Nanobody variants against a MaoC-like domain-containing protein

Target, a MaoC-like domain-containing protein from Actinomycetota: MTTTSTPLTIGQQAPARTYGPLTRTDFVKYQGASGDFHPLHHDELFARDTGFPTVFSVGMLQAGLLVSFVTDWLGLANLRRFKVRFAEKVWPADTLTCAATVADIYEADDGRRIRIEMTCTRQTGEHALVGDAEFLLD

Starting nanobody: EVQLVESGGGLVQAGGSLRLSCAASGSTFNTLARGWYRQAPGKQRVVVASIQSDGDIDYSNSVKGRFTISRDNAKNTVYLQMNSLKPEDTAVYYCWLLDYKDRDYWGQGTQVTVSS

The predicted pose of the binder on its target:
Amino acid sequence: MTTTSTPLTIGQQAPARTYGPLTRTDFVKYQGASGDFHPLHHDELFARDTGFPTVFSVGMLQAGLLVSFVTDWLGLANLRRFKVRFAEKVWPADTLTCAATVADIYEADDGRRIRIEMTCTRQTGEHALVGDAEFLLD
Amino acid sequence: EVQLVESGGGLVQAGGSLRLSCAASGSTFNTLARGWYRQAPGKQRVVVASIQSDGDIDYSNSVKGRFTISRDNAKNTVYLQMNSLKPEDTAVYYCWLLDYKDRDYWGQGTQVTVSS
């Protein structure tokens, strides 16, 4: 586990990664894997009765994509904090783009840390997730 | 953990108005939706109105044009303005919150009784 061969700088961006287009089957696969069987993500009549136009993605599906994206970049073992706000819902046929930017590099009690700002964005330009994470750098 | 407390119910004459309030305690940072359900005696709890995190609003057909849902994020409170009340609106009204982990939270309910 080493991330020290190239120094990171404030403003540096991870190579963006795109996922999808997502399908209703993808939502169901995630429900099976996670144990979250809430009917909003697979039952069209239930979703409409509850006030949604159709079924939509499990919020933790796209959160899982985003955490995997940033940990592939900066190392899972180095992750110290991961925080997201759920904004726009993710609908069938959406394509999601994960992006992250180094926002700060600083000294902390456990060594040098990096704070990144990150988003998960629908093909419409609307953010599904907005957040930040902290990684141990050294 | 989220806790929800409804207020504003009561007895009102047909044609009258009531305003329900639902204060949330705890973090609503990652809330997907909030709203109101109602349950008449012997019936299932059904949706009345919902407001999504992005501000999209939906109403059941039976209340469209008469009820208005709104929110005050600073007070962590959702409201239901109920106008032109009918005896058919008599029910226990429950506020509802759905979080990003797909957990449903319910208030204890507030009785609304519309006399003819």

The target site includes a strand bearing Phe86, followed by the Ala87 to Lys89 loop; helical Asp49 and Thr50, leading into loop residues Gly51 and Phe52; and a polar patch of Asp36, His38 and His41. In the starting binder, CDR1 meets the strand, CDR2 lies against target Gly51, Phe52 and Lys89, and CDR3 reaches from the polar patch to target Met60 and Phe86. All structures and outcomes here are computed predictions, not laboratory measurements. Each variant is compared with the incumbent, the best design so far.

1. Asp102Gln changes a CDR3 residue that lies against target Asp36, His38 and His41 and hydrogen-bonds to His41. With this change, the binder is predicted to grip the target worse. The variant cannot be placed reliably, so its contacts are unknown. The aspartate's fit against the histidines may outweigh the cost of its like-charged neighbour.

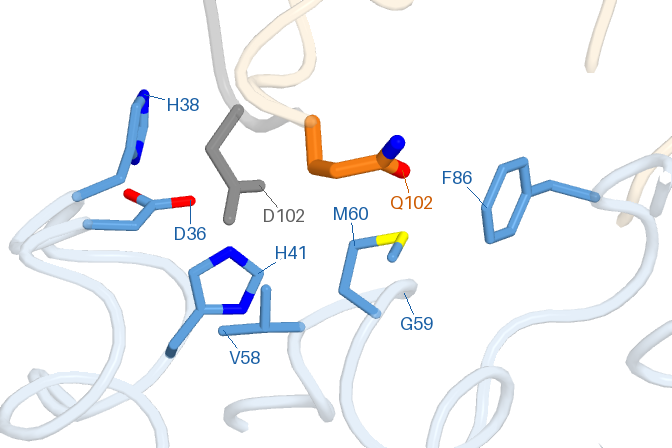
Asp102Gln near target Asp36, His38 and His41, with the old side chain gray, the new one orange and target residues blue. Only one of the repeated predictions is pictured each time, with dashes for its possible hydrogen bonds; a bond that most other predictions lack is treated as absent in the text.

2. Asp58Phe replaces a CDR2 aspartate resting on target Gly51. The change is predicted to be highly beneficial for binding, and the variant becomes the incumbent. The ring covers target Thr50 as well as Gly51, while binder Val47 leaves Thr50. Binder Leu32 gains contact with target Phe52 and Phe56, and binder Asp54 forms a salt bridge with target Lys89. A broad nonpolar face probably suits this uncharged spot better than a carboxylate, which is costly to remove from water.

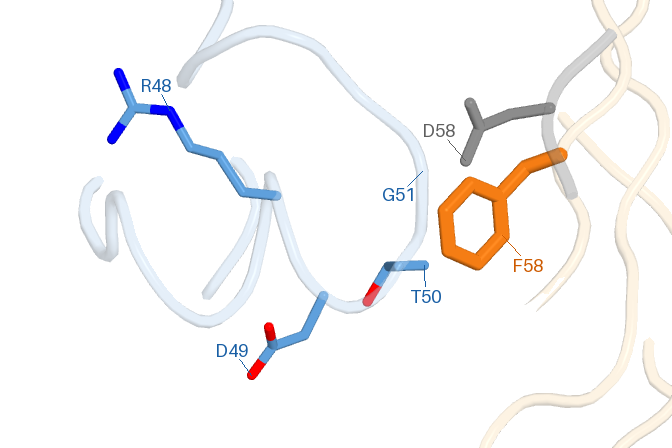
Asp58Phe beside target Asp49, Thr50 and Gly51.

3. Asn30Phe alters a CDR1 residue that touches target Phe86 and hydrogen-bonds to its backbone. Once it is in the sequence, affinity is expected to be lower. The ring keeps the contact but cannot supply the bond. Among other shifts, binder Phe29 leaves target Arg85, and binder Val47 replaces Phe58 against target Thr50. The added bulk may unsettle the binder's seating along the strand.

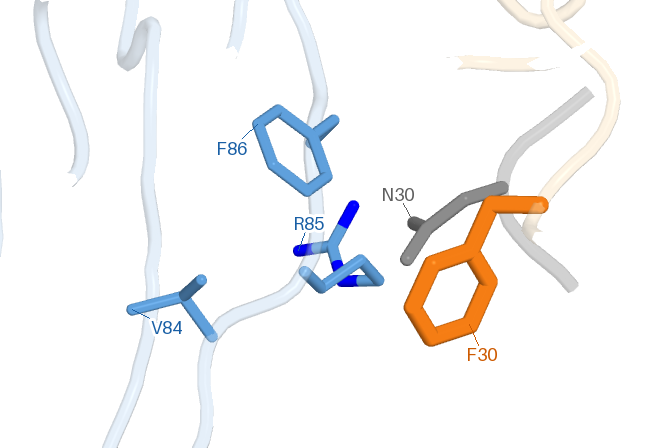
Asn30Phe beside target Val84, Arg85 and Phe86.

4. Ser50Gly removes a CDR2 side chain that only grazes target Thr50. With glycine here, the modelled grip is weaker. The position has no stable target contact, and binder Leu32 loses target Phe52. The serine may help support neighbouring side chains despite contributing little directly.

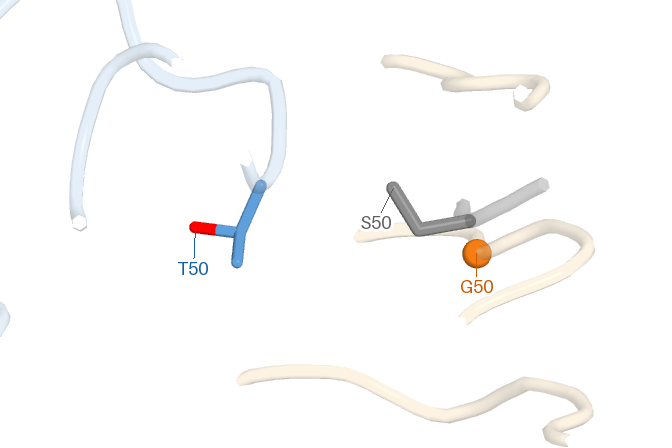
Ser50Gly opposite target Thr50.

5. Ser50Lys puts a long, charged side chain in place of that same light contact. The change is predicted to be severely detrimental to binding. The lysine hydrogen-bonds to the backbone of target Thr50, but binder Gln52 loses its bond to the backbone of target Gly51. Crowding or partial burial of the charge could cost more than the new bond returns.

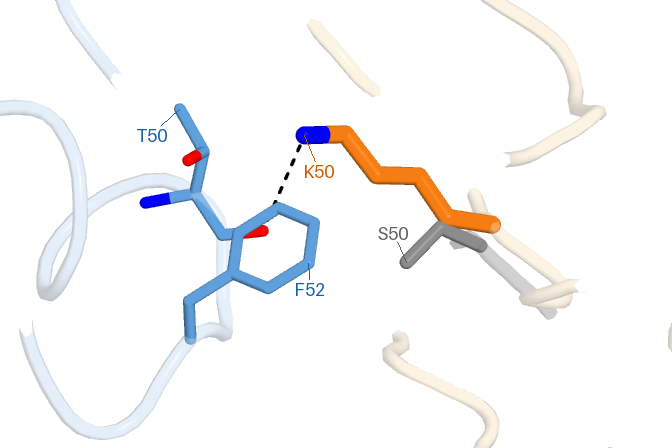
Ser50Lys near target Thr50 and Phe52.

6. Tyr100Asn replaces a CDR3 residue that lies against target Phe86 and hydrogen-bonds to the backbone of target Ala87. Once asparagine is in place, predicted affinity is much lower. No dependable binding arrangement emerges, so the importance of the lost aromatic surface is only an inference.

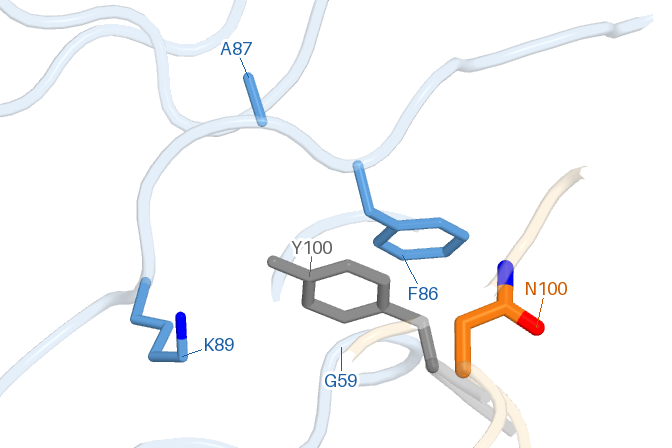
Tyr100Asn near target Phe86, Ala87 and Lys89.

7. Tyr100Val exchanges the same tyrosine, with its contacts to target Phe86 and Ala87, for a short, branched side chain. With valine, the binder is expected to hold the target less well. Contact with Phe86 survives without the Ala87 bond, and binder Phe29, Asn30 and Leu32 each lose an interaction. Valine probably fills too little of the ring's space.

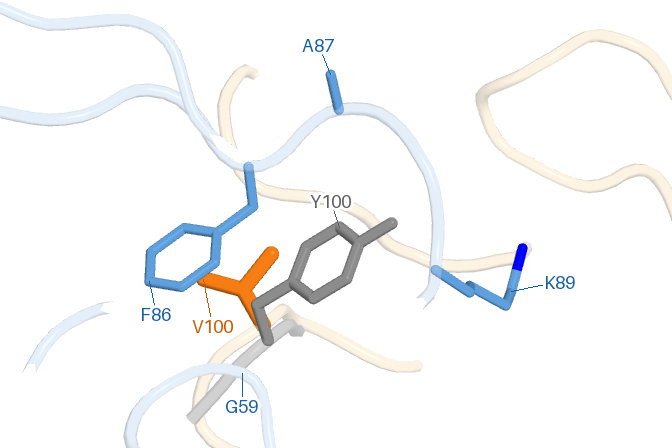
Tyr100Val near target Phe86, Ala87 and Lys89.

8. Asp102His replaces the carboxylate beside target Asp36, His38 and His41 with an imidazole ring. The change is predicted to harm binding greatly. As with glutamine, the binder's position is uncertain. Both results suggest that this histidine-lined patch prefers a short acidic side chain, even with another acid nearby.

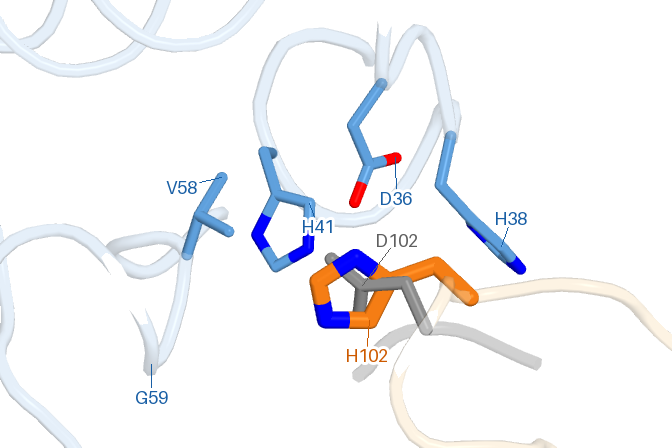
Asp102His among target Asp36, His38 and His41.

9. Ser50Leu substitutes a bulky hydrophobic residue for the serine that brushes target Thr50. Once it is present, computed affinity is far lower. Leucine presses against Thr50, but the bond from binder Gln52 to target Gly51 and the salt bridge from binder Asp54 to target Lys89 disappear. Since lysine fares similarly, size is the likelier shared problem.

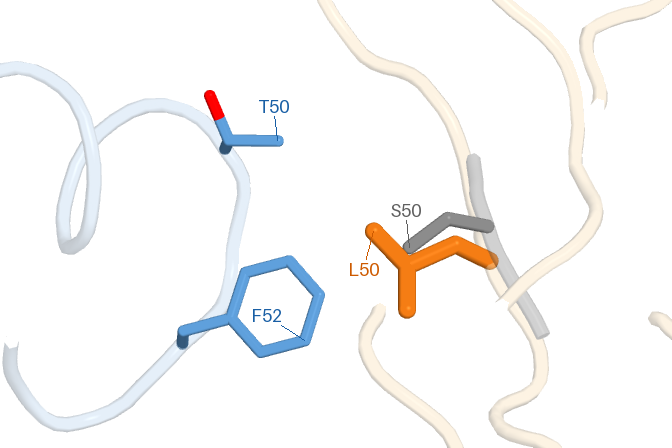
Ser50Leu near target Thr50 and Phe52.

10. Phe29Leu replaces a CDR1 ring that leans on target Arg85. With this change, the predicted grip is about the same, and the incumbent stays. Leucine makes no lasting target contact, while binder Leu32 gains one with target Lys89. The ring's contact may be dispensable, or the gain may offset its loss.

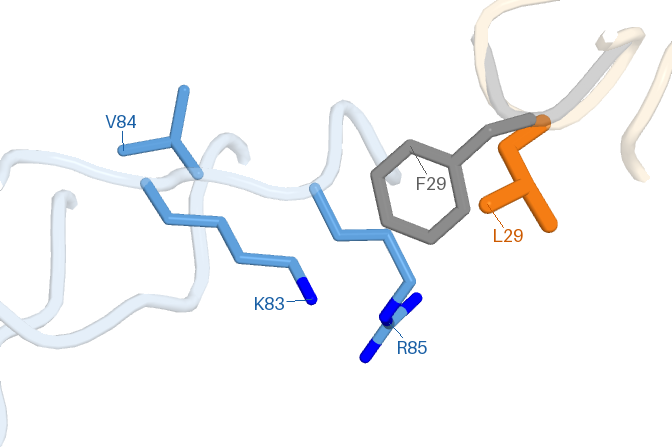
Phe29Leu beside target Lys83, Val84 and Arg85.

11. Asp54Thr neutralizes a CDR2 residue that sits near like-charged target Glu88 and forms a salt bridge with target Lys89. The change is predicted to be detrimental to binding. Threonine touches Glu88 and binder Tyr100 reaches target Met60, but the bridge is gone. Binder Leu32 also leaves target Phe52 and Phe56, and binder Gln52 loses its bond to target Gly51. The charge pair may help hold these neighbours in position.

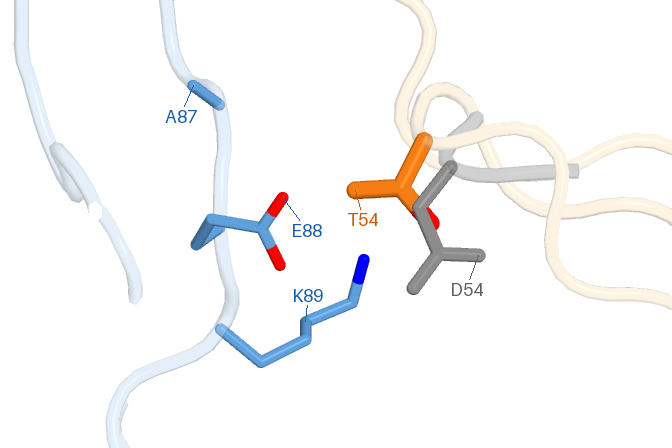
Asp54Thr beside target Ala87, Glu88 and Lys89.

12. Tyr100Met puts a flexible chain in place of the tyrosine that meets target Phe86 and Ala87. Once methionine is in the sequence, affinity is expected to be much lower. It contacts target Met60 and Phe86, but the Ala87 bond is lost, as is the bond from binder Asn30 to the Phe86 backbone. Hydrophobic contact alone seems a poor substitute for a rigid ring, although the contacts do not explain why methionine fares worse than valine.

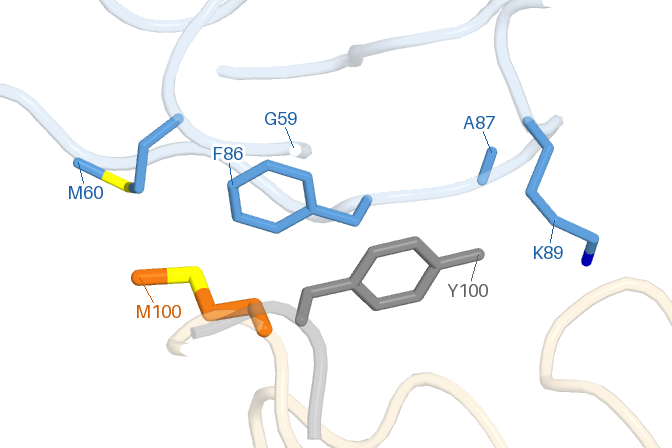
Tyr100Met near target Met60, Phe86 and Ala87.

13. Lys101Leu changes a CDR3 residue in marginal contact with target Asp36. With leucine, the binder is predicted to grip better, and the change joins Asp58Phe in the incumbent. Leucine settles against target Met60 and Phe86. Covering these nonpolar side chains probably outweighs the loss of the hydrogen bonds from binder Asn30 and Gln52 to the target backbone.

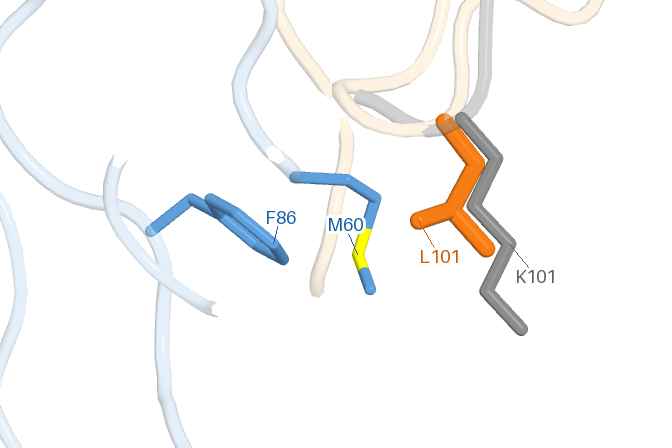
Lys101Leu near target Met60 and Phe86.

14. Asn30Ile replaces an asparagine that now touches target Phe86 without a hydrogen bond. The change is predicted to be strongly detrimental to binding. Isoleucine also touches Phe86, but binder Leu101 loses its contact there, while binder Ser50 gains a bond to the backbone of target Thr50. As with phenylalanine, a bulkier nonpolar residue may disturb the packing around the strand.

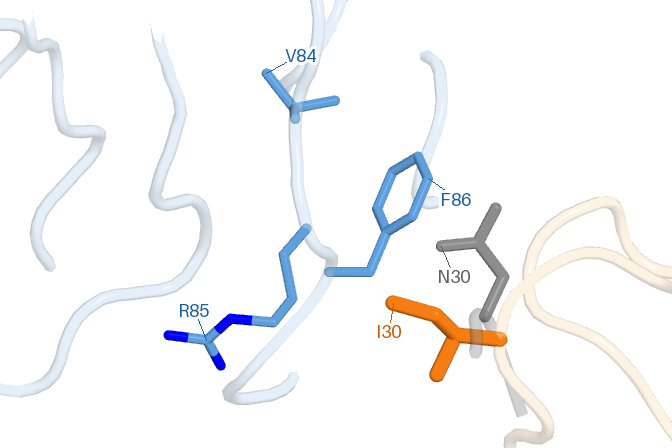
Asn30Ile beside target Val84, Arg85 and Phe86.

15. Tyr100Trp enlarges the side chain that rests on target Phe86 and bonds to the Ala87 backbone. Once tryptophan is in place, predicted affinity is higher, and this variant becomes the incumbent. The hydrogen bond is gone, but the indole spreads across target Phe86, Ala87 and Lys89, and binder Phe58 gains contact with target Asp49. Taken with the other substitutions here, this suggests that a broad aromatic face matters more than the bond.

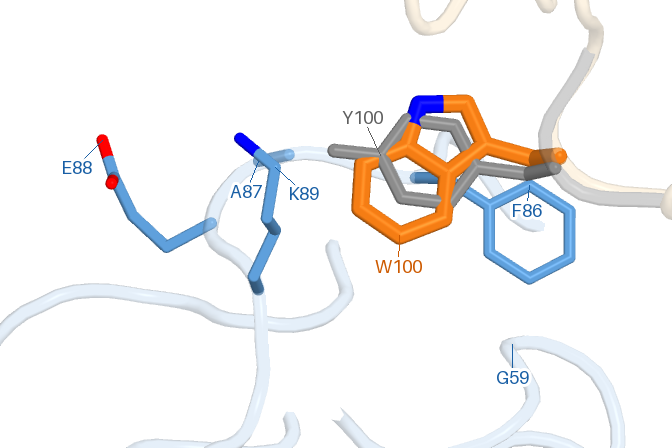
Tyr100Trp near target Phe86, Ala87 and Lys89.

16. Asp104His changes a CDR3 residue that hydrogen-bonds to target His38. With histidine, the modelled grip is far weaker. The new residue still bonds to His38 and also lies against it, so the contacts do not explain the drop. A carboxylate may simply be the better electrostatic partner.

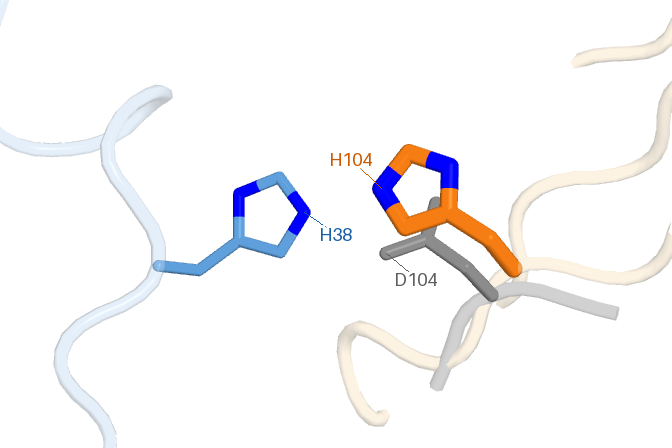
Asp104His beside target His38.

The best design carries Asp58Phe, Lys101Leu and Tyr100Trp. It is predicted to bind far better than the starting nanobody, and its interface is modelled with confidence.

Final sequence: EVQLVESGGGLVQAGGSLRLSCAASGSTFNTLARGWYRQAPGKQRVVVASIQSDGDIFYSNSVKGRFTISRDNAKNTVYLQMNSLKPEDTAVYYCWLLDWLDRDYWGQGTQVTVSS

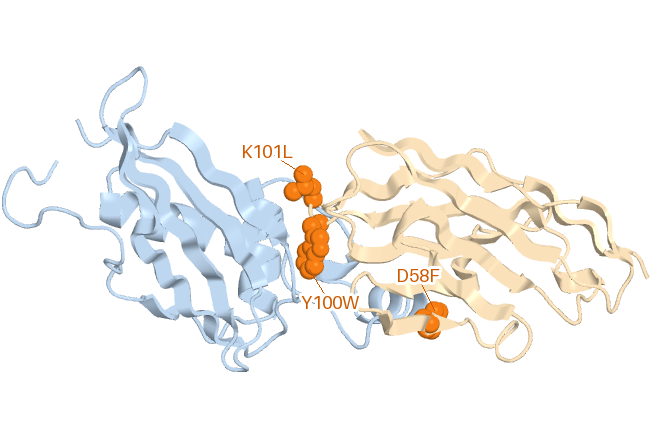
The final complex, with the target pale blue, the binder pale orange and the side chains that differ from the start as orange spheres.

The predictions favor a binder that covers two regions of this target with large hydrophobic side chains. Phenylalanine at binder position 58 lies over target Asp49 to Gly51. Tryptophan at 100 and leucine at 101 share target Phe86, extending to target Lys89 and Met60 respectively. Binder Leu32, Gln52, Trp96 and Leu98 add contacts around target Phe52, Thr50 and His38, although no variant tests them.

Elsewhere, the predictions favor short polar side chains on the binder: aspartates at 102 and 104 facing the target histidines, asparagine at 30 and serine at 50. Aspartate is also preferred to threonine at 54, though its salt bridge is not evident in the final model, while position 29 accepts either phenylalanine or leucine. The results argue against nonaromatic residues at 100, bulky nonpolar ones at 30, glycine or large side chains at 50, and removing an aspartate merely because a target acid lies nearby.